# Varying an antibody against an IS3 family transposase

The target is an IS3 family transposase from Enterobacterales.

Target sequence: MSGKRYSEEFKEDAVRQVIADKLSVPATAAKLGITTHSLYSWIKKAGKGSSSSKPDAEISQLKKALERITDERDALKKAEAYFIARSE

Starting antibody Fv, numbered sequentially along each chain: VH: QVQLQQSGPRLVRPSQTLSLTCAISGDSITSDSSTWSWIRQSPSRGLEWLGRTYYWERFHNDYAVSVKSRITVNPDTSRNQFTLQLNSVTPEDTALYYCARLFFLEYSEVFDYWGQGTLVTVSS VL: QSALTQPASVSGSPGQSITISCTGTSSNIGGDDLVSWYQQHPDKAPKVLLYDVNKRPSGVSSRFSGSKSGNTASLTISGLQAEDQADYHCSSLDSNGFDVFGGGTKLTVL

Predicted complex (target, then binder):
Amino acid sequence: MSGKRYSEEFKEDAVRQVIADKLSVPATAAKLGITTHSLYSWIKKAGKGSSSSKPDAEISQLKKALERITDERDALKKAEAYFIARSE
Amino acid sequence: QVQLQQSGPRLVRPSQTLSLTCAISGDSITSDSSTWSWIRQSPSRGLEWLGRTYYWERFHNDYAVSVKSRITVNPDTSRNQFTLQLNSVTPEDTALYYCARLFFLEYSEVFDYWGQGTLVTVSS
Amino acid sequence: QSALTQPASVSGSPGQSITISCTGTSSNIGGDDLVSWYQQHPDKAPKVLLYDVNKRPSGVSSRFSGSKSGNTASLTISGLQAEDQADYHCSSLDSNGFDVFGGGTKLTVL
């Protein structure tokens, strides 16, 4: 098994997916191609850091929603530009 | 409302296979938010987690070391159920068997829904 | 032998406070705050009582509280009532991410 060092951003995103979307930890580990041990370890580390992690979780959920909305907006703008260019 | 309904024989002879079924209603066995587990309870060991099944693109299983050589958990999407098979049983496998759903709450996953329990006796 | 150690039984009188201990190792109880407690009445399945050491699900009385110090988690029941007579189980995760339980504690209300 080749072990790769995961960036802090990757670990944070993995933990956010589980918490924000209430996903099964074993299923999410399978989805991300990591061990359940690793994902539980990252969740343990995040939980140990704060007794008031609700504000951080809410901020993370809002950022994720903003990314989704921004991606949709950008895709629609791209589609609109394509059709305008062909209005001849 | 999630409900877990267990079924299966209550008496099993030594060396045979213990087989129990857990039928799920109010949730899907392929839910990416749920992990489906078997847990047993005996006076000598209390609650003992045996194994779990969960879905991403295919079913995955994890088993407790103490039973890994004898256990199989089989999910069935068409019936929305999962089974426990425990081979080569001995009287030490006599226990009250539960299925349960593992669901994530903040930083902990908890067993929030349980089947009604099946007391399985292993005896001649 | 259970992975986590609980007293086999405890007792108390109505109105008193009692505490149930759950002792593990640095690889489970001592490693994080992923500790849960389950209440089990006779002939019933266990029910979540506490999670994350001390958090109560909706509908669980504030008479139930939890704490953790080192490798030992504790459940405290204040203002003991007859309906509290039940078995209590602690749980944690081991180093493999598998669930481990205590042996259970039978609470008798005198």
């Amino acid at each position: 098994m080749s072990g790769k060092r995961y960036s802090e951003e990757f670990k944070e995103d993995a933990v956010r997916q589980v918490i924000a979307d209430k996903l099964s930890v074993p299923a999410t580990a399978a989805k991300l191609g990591i061990t359940t041990h690793s994902l539980y370890s990252w969740i343990k580390k995040a939980g140990k850091g704060s007794s008031s992690s609700k504000p951080d979780a809410e901020i993370s959920q809002l950022k994720k929603a903003l990314e989704r909305i921004t991606d949709e907006r950008d895709a629609l703008k791209k589609a609109e530009a394509y059709f305008i260019a062909r209005s001849e | 409302q999630v409900q877990l309904q267990q079924s299966g024989p209550r008496l099993v002879r030594p060396s045979q296979t213990l087989s129990l079924t857990c039928a799920i209603s109010g949730d899907s066995i392929t839910s990416d938010s749920s992990t489906w587990s078997w847990i047993r309870q005996s006076p000598s060991r209390g609650l003992e987690w045996l194994g779990r099944t969960y879905y991403w693109e295919r079913f995955h299983n994890d088993y407790a070391v103490s039973v890994k050589s004898r256990i199989t958990v089989n999910p069935d999407t068409s019936r929305n159920q999962f089974t426990l098979q425990l081979n080569s049983v001995t009287p030490e496998d006599t226990a009250l068997y539960y299925c349960a759903r593992l669901f994530f709450l903040e930083y902990s996953e908890v067993f929030d829904y349980w089947g009604q329990g099946t007391l399985v006796t292993v005896s001649s | 032998q259970s992975a986590l150690t609980q007293p086999a039984s405890v007792s108390g009188s109505p109105g008193q406070s009692i505490t149930i201990s759950c002792t593990g190792t640095s690889s489970n109880i001592g490693g994080d705050d992923l500790v849960s407690w389950y209440q089990q009445h006779p002939d019933k399945a266990p029910k979540v009582l506490l999670y994350d050491v001390n958090k109560r699900p909706s509908g669980v009385s504030s008479r139930f509280s939890g704490s953790k110090s080192g490798n030992t988690a504790s459940l405290t029941i204040s203002g003991l009532q007859a309906e509290d007579q039940a078995d209590y189980h602690c749980s944690s995760l081991d180093s493999n991410g598998f669930d481990v339980f205590g042996g259970g504690t039978k609470l008798t209300v005198l």

Every structure and binding outcome here is a computed estimate, not a measurement.

## Trial 1

Might heavy-chain Y55V with light-chain G97S be expected to bind more poorly?

Result: Yes, far poorer binding is expected. Originally, Y55 only grazes target A27, and G97 grazes target Y40. The variant cannot be placed reliably. Serine may crowd a spot suited to glycine, though either substitution could be responsible.

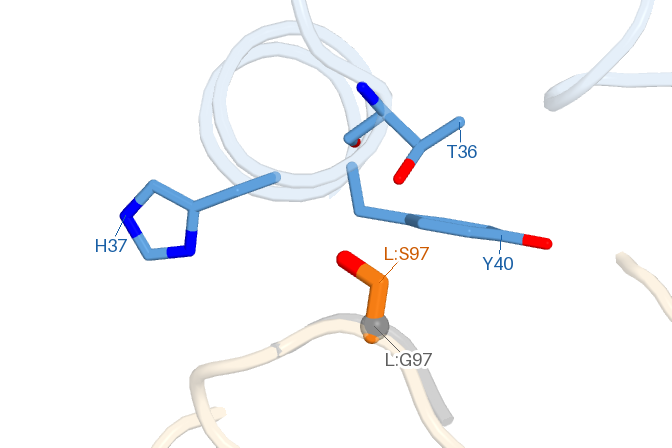
Light-chain G97S near target T36, H37 and Y40, with the old side chain gray, the new one orange and target residues blue. In every panel, a dashed line is a polar contact in that particular model; a bond that most other predictions lack is treated as absent in the text.

## Trial 2

Would heavy-chain H60F and Y107I be worth keeping?

Result: No, predicted binding declines sharply. H60 rests on target A30, while Y107 lies against target I19, G47 and S53 and hydrogen-bonds to S53. Isoleucine lacks tyrosine's reach and hydroxyl, a plausible cost, but the pose is uncertain and neither substitution is tested alone.

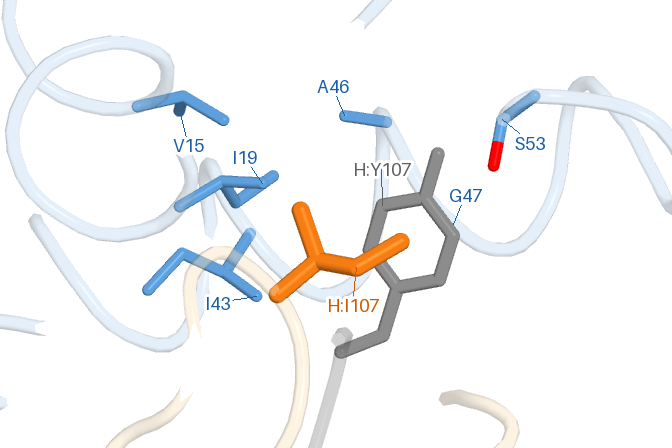
Heavy-chain Y107I near target I19, G47 and S53.

## Trial 3

Does light-chain D32Q make the modelled binder stickier?

Result: No, it is predicted to be less sticky. D32 forms a salt bridge with target K44. No dependable pose emerges with neutral glutamine, which suggests that the negative charge matters.

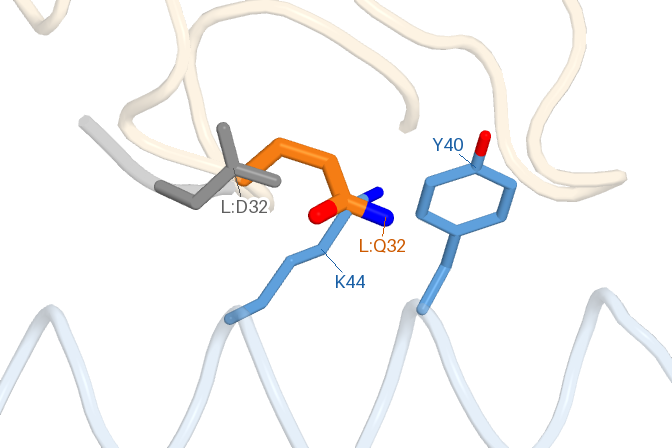
Light-chain D32Q near target Y40 and K44.

## Trial 4

What does heavy-chain F103D do to the interaction?

Result: It greatly loosens the predicted interaction, leaving no clear pose. F103 only brushes target K22, so its contacts do not explain the loss. The ring may instead support its own loop, CDR-H3.

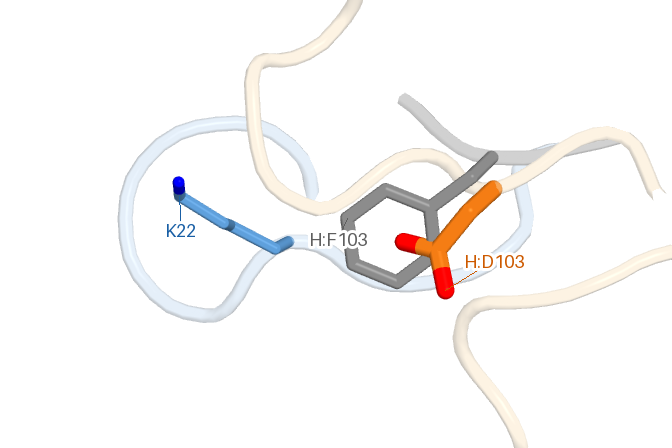
Heavy-chain F103D near target K22.

## Trial 5

Is the light-chain L34Y variant predicted to be a stronger binder?

Result: Yes, it is computed to be far stronger. Leucine touches target K44. Tyrosine lies against both Y40 and K44 and hydrogen-bonds to their backbones, so its broad ring and polar tip seem to suit this helix. It becomes the best design so far.

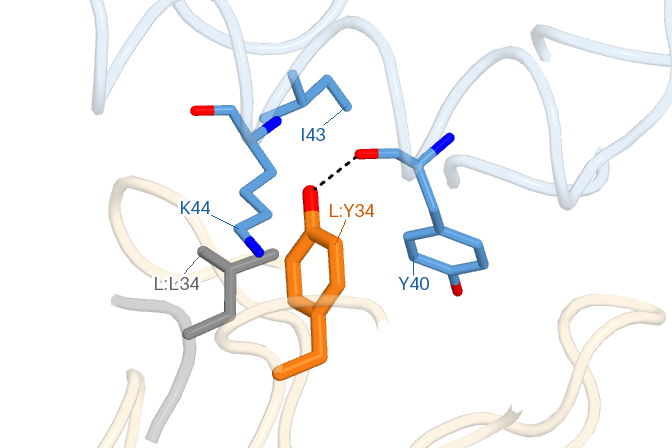
Light-chain L34Y near target Y40, I43 and K44.

## Trial 6

Might adding heavy-chain R52Y and F104V be expected to weaken binding?

Result: Yes, much weaker binding is expected. R52 sits against target P26, and F104 covers a largely hydrophobic target patch of V18, I19, K22, V25 and I43. Valine may be too short for that patch, but the pose is unresolved and R52Y could also be at fault.

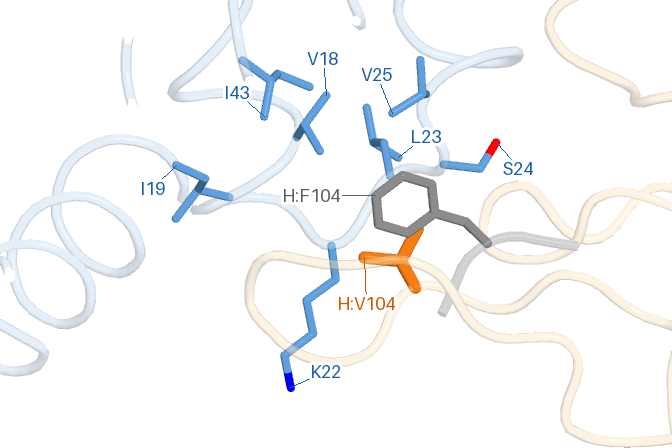
Heavy-chain F104V near target V18, I19, K22, V25 and I43.

## Trial 7

Would light-chain G97Q be worth adopting?

Result: No, predicted binding falls steeply. Glycine lightly touches target T36, H37 and Y40, and glutamine yields no trustworthy pose. This lone substitution suggests that the position has little room, or that CDR-L3 needs glycine's backbone flexibility.

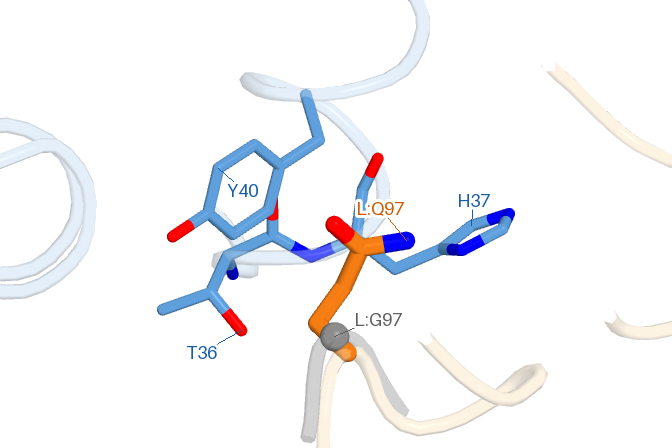
Light-chain G97Q near target T36, H37 and Y40.

## Trial 8

Do heavy-chain E109Y and light-chain Y34F make the modelled binder stickier?

Result: No, it is predicted to be far less sticky. E109 hydrogen-bonds to target Y40 and the V25 backbone, while Y34 bonds to the backbone of target Y40 and K44. Removing both carboxylate and hydroxyl probably breaks these bonds, though the new pose is unclear and the effects cannot be separated.

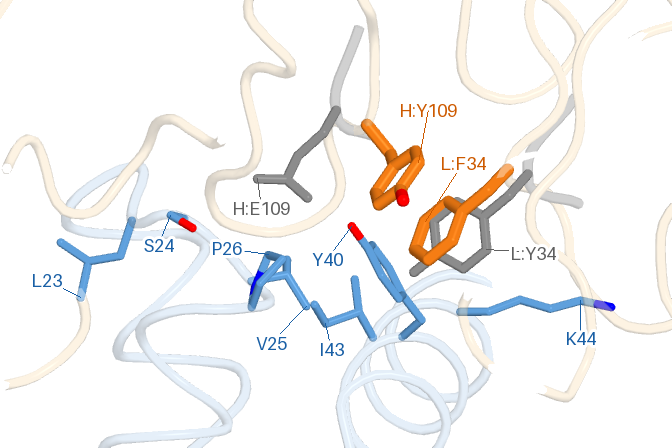
Heavy-chain E109Y and light-chain Y34F near target V25, Y40 and K44.

## Trial 9

What do heavy-chain F104L and light-chain G31D do to the interaction?

Result: They tighten the predicted interaction. Leucine keeps only target V18 and K22 from phenylalanine's patch, and D31 finds no steady partner. The pose shifts, and light-chain Y34 loses its hold on target Y40.

These contacts do not explain the gain, though added negative charge might suit the target's lysines. Both substitutions join the best design so far.

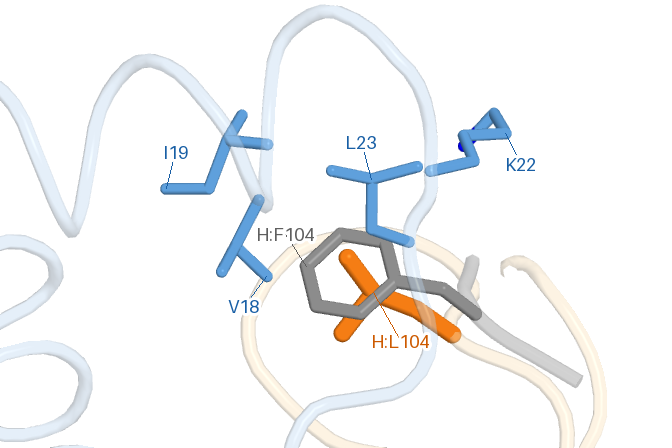
Heavy-chain F104L near target V18, I19, K22 and L23.

## Trial 10

Is the variant with heavy-chain R52Y and light-chain K55M predicted to bind more strongly?

Result: No, it is computed to be far weaker, with no convincing pose. R52 rests on target P26, whereas K55 has no lasting target contact. That makes R52Y the likelier cause, without proving it.

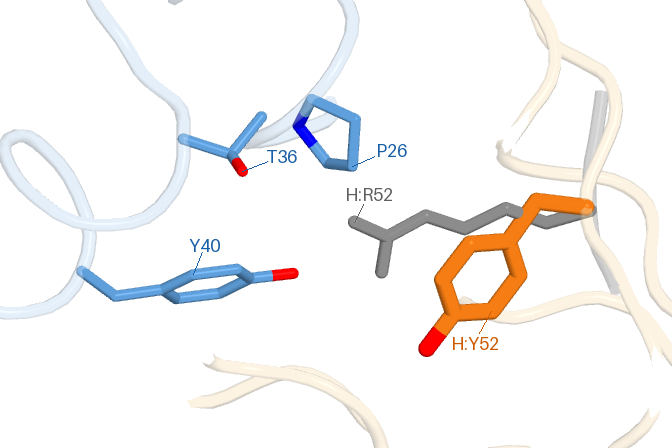
Heavy-chain R52Y near target P26, T36 and Y40.

## Trial 11

Might heavy-chain R52N with L105Q be expected to bind more poorly?

Result: Yes, far poorer binding is expected, and the pose is uncertain. Asparagine may fall short of target P26, which arginine reaches. L105 bonds to target K22 through its backbone, so glutamine could keep that bond unless it reshapes the loop. Either substitution may contribute.

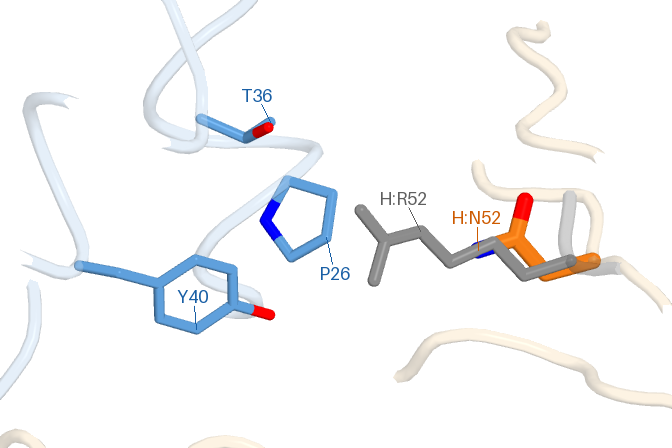
Heavy-chain R52N near target P26, T36 and Y40.

## Trial 12

Would light-chain K55N be worth keeping?

Result: Not especially; predicted binding barely changes, and it is dropped. Neither residue steadily contacts the target. Among several rearrangements elsewhere, target K44 trades its salt bridge with light-chain D33 for one with light-chain D52, apparently to little net effect.

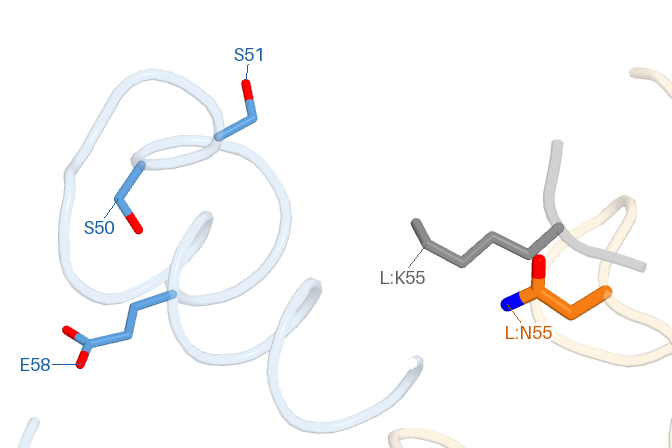
Light-chain K55N with target S50, S51 and E58.

## Trial 13

Do heavy-chain S33K and light-chain D32Q make the modelled binder stickier?

Result: No, it is predicted to be much less sticky, with no reliable pose. S33 hydrogen-bonds to the backbone of target K22, and D32 now pairs with target K48. Lysine adds bulk and positive charge near K22, while glutamine removes a charge pair, so both may hurt.

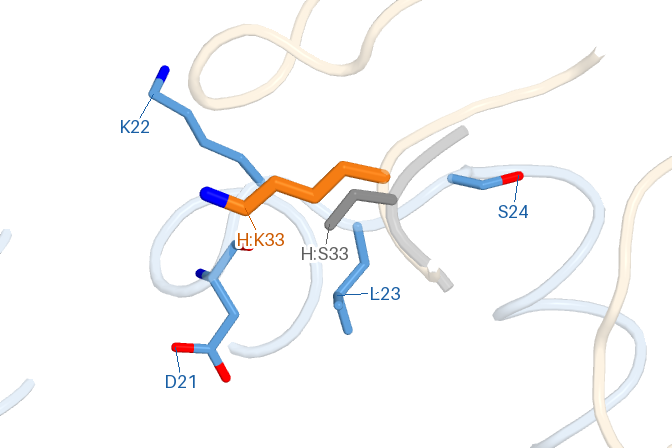
Heavy-chain S33K near target D21, K22, L23 and S24.

## Trial 14

What do light-chain R56S and S95R do to the interaction?

Result: Nothing notable; the predicted interaction holds, and neither is kept. Position 56 has no steady target contact either way. Position 95 bonds to target H37 through its backbone, which arginine does just as serine does.

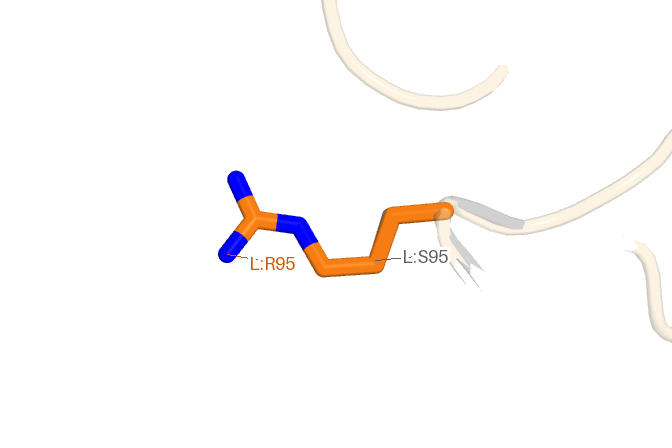
Light-chain S95R, with no target residue close enough to draw.

## Trial 15

Is the variant with heavy-chain D32E and L104T predicted to be stronger?

Result: No, it is modelled as far weaker and cannot be placed with confidence. D32 touches target L23 and shares a backbone hydrogen bond with S24, while L104 meets target V18 and K22. Short, polar threonine may suit that greasy patch poorly, although D32E could contribute.

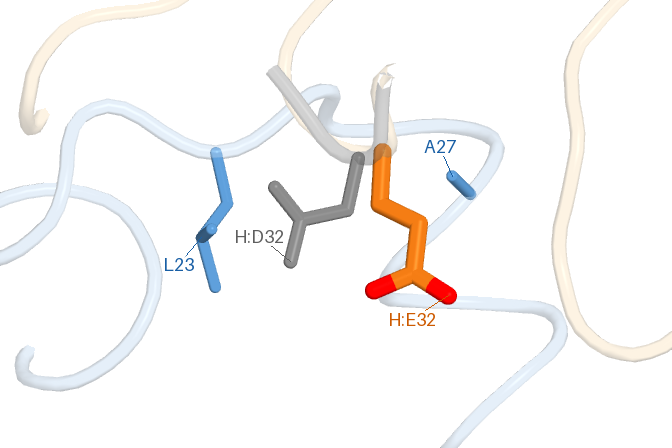
Heavy-chain D32E near target L23 and A27.

## Trial 16

Might heavy-chain Y54L with light-chain G97H be expected to bind more poorly?

Result: Yes, much poorer binding is expected, with no settled pose. Y54 lies against target P26 and A27, and G97 skims target Y40. Losing an aromatic face against proline and replacing the glycine are both plausible costs.

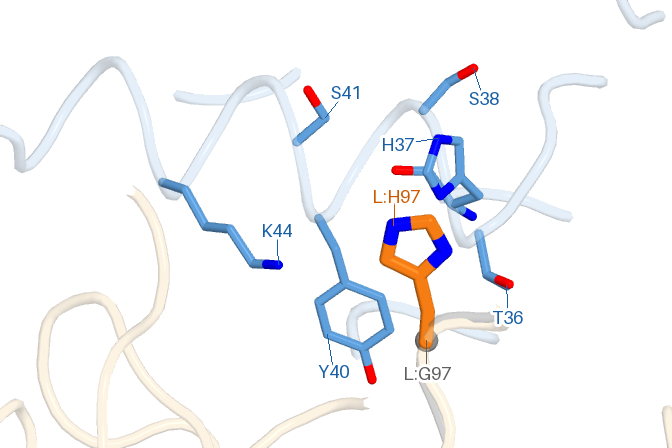
Light-chain G97H near target T36, H37 and Y40.

## Trial 17

Would light-chain N54Y be worth adopting?

Result: Not especially; predicted binding stays similar, so it is left out. Neither residue holds a target contact. The pose shifts, and light-chain D33 switches its salt bridge from target K44 to K48, suggesting that its acidic loop can engage these lysines in several ways.

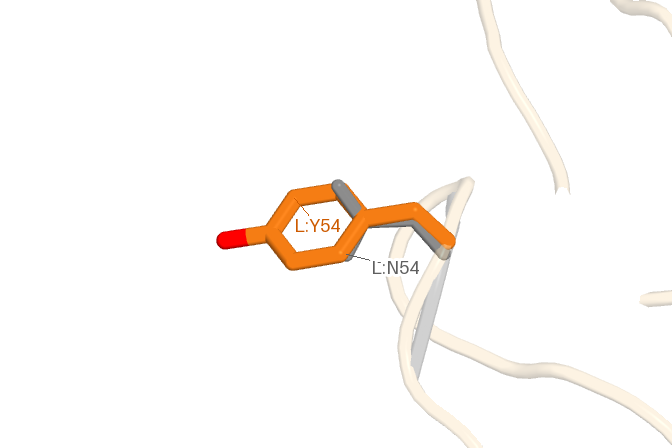
Light-chain N54Y, with no target residue near enough to show.

## Trial 18

Do heavy-chain D32T and light-chain D33Q make the modelled binder stickier?

Result: Yes, it is predicted to be stickier, and both are kept. T32 preserves the contact with target L23 and the backbone bond to S24. Q33 trades a salt bridge with target K44 for a hydrogen bond to target H37.

Elsewhere, light-chain D32 settles against target K44, heavy-chain T35 moves from target S24 to P26, and heavy-chain W56 from target A30 to L23. Neither substitution can take sole credit.

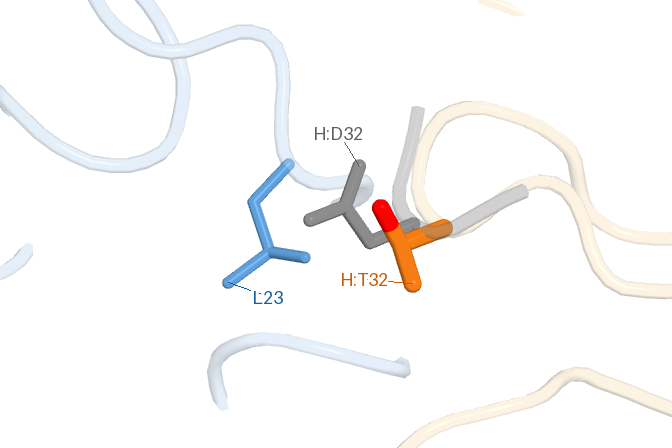
Heavy-chain D32T near target L23.

## What this target wants

The best design overall: VH: QVQLQQSGPRLVRPSQTLSLTCAISGDSITSTSSTWSWIRQSPSRGLEWLGRTYYWERFHNDYAVSVKSRITVNPDTSRNQFTLQLNSVTPEDTALYYCARLFLLEYSEVFDYWGQGTLVTVSS VL: QSALTQPASVSGSPGQSITISCTGTSSNIGDDQYVSWYQQHPDKAPKVLLYDVNKRPSGVSSRFSGSKSGNTASLTISGLQAEDQADYHCSSLDSNGFDVFGGGTKLTVL

It carries heavy-chain D32T and F104L and light-chain G31D, D33Q and L34Y, and is predicted to bind far better than the start, with a confidently modelled interface.

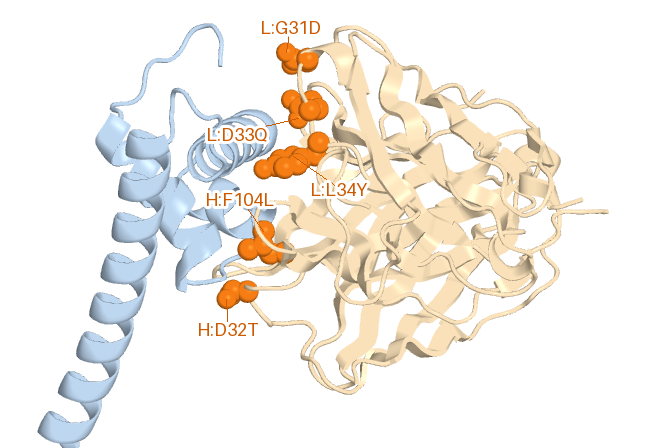
The final complex, with the target pale blue, the binder pale orange and side chains that differ from the start as orange spheres.

On the light chain, the predictions most clearly favor tyrosine at 34, lying against target Y40 and K44 and bonding to the target backbone. They also favor aspartate at 32, facing target K44 and K48. Polar D31 and Q33 both end up hydrogen-bonded to target H37, though neither is tested alone.

On the heavy chain, the evidence comes mostly from paired substitutions. It favors a sizeable hydrophobic residue such as leucine at 104 against target V18 and I19, Y107 beside it, and glutamate at 109 bonding to target V25 and Y40. R52 and Y54 cover target P26, while small T32 and S33 bond to the backbone of target S24 and K22.

The predictions argue against replacing light-chain G97, neutralizing light-chain D32 or putting aspartate at heavy-chain 103. More tentatively, they disfavor replacing heavy-chain R52 or shortening heavy-chain 104 to valine or threonine. The substitutions tried at light-chain 54 to 56 offer no predicted gain.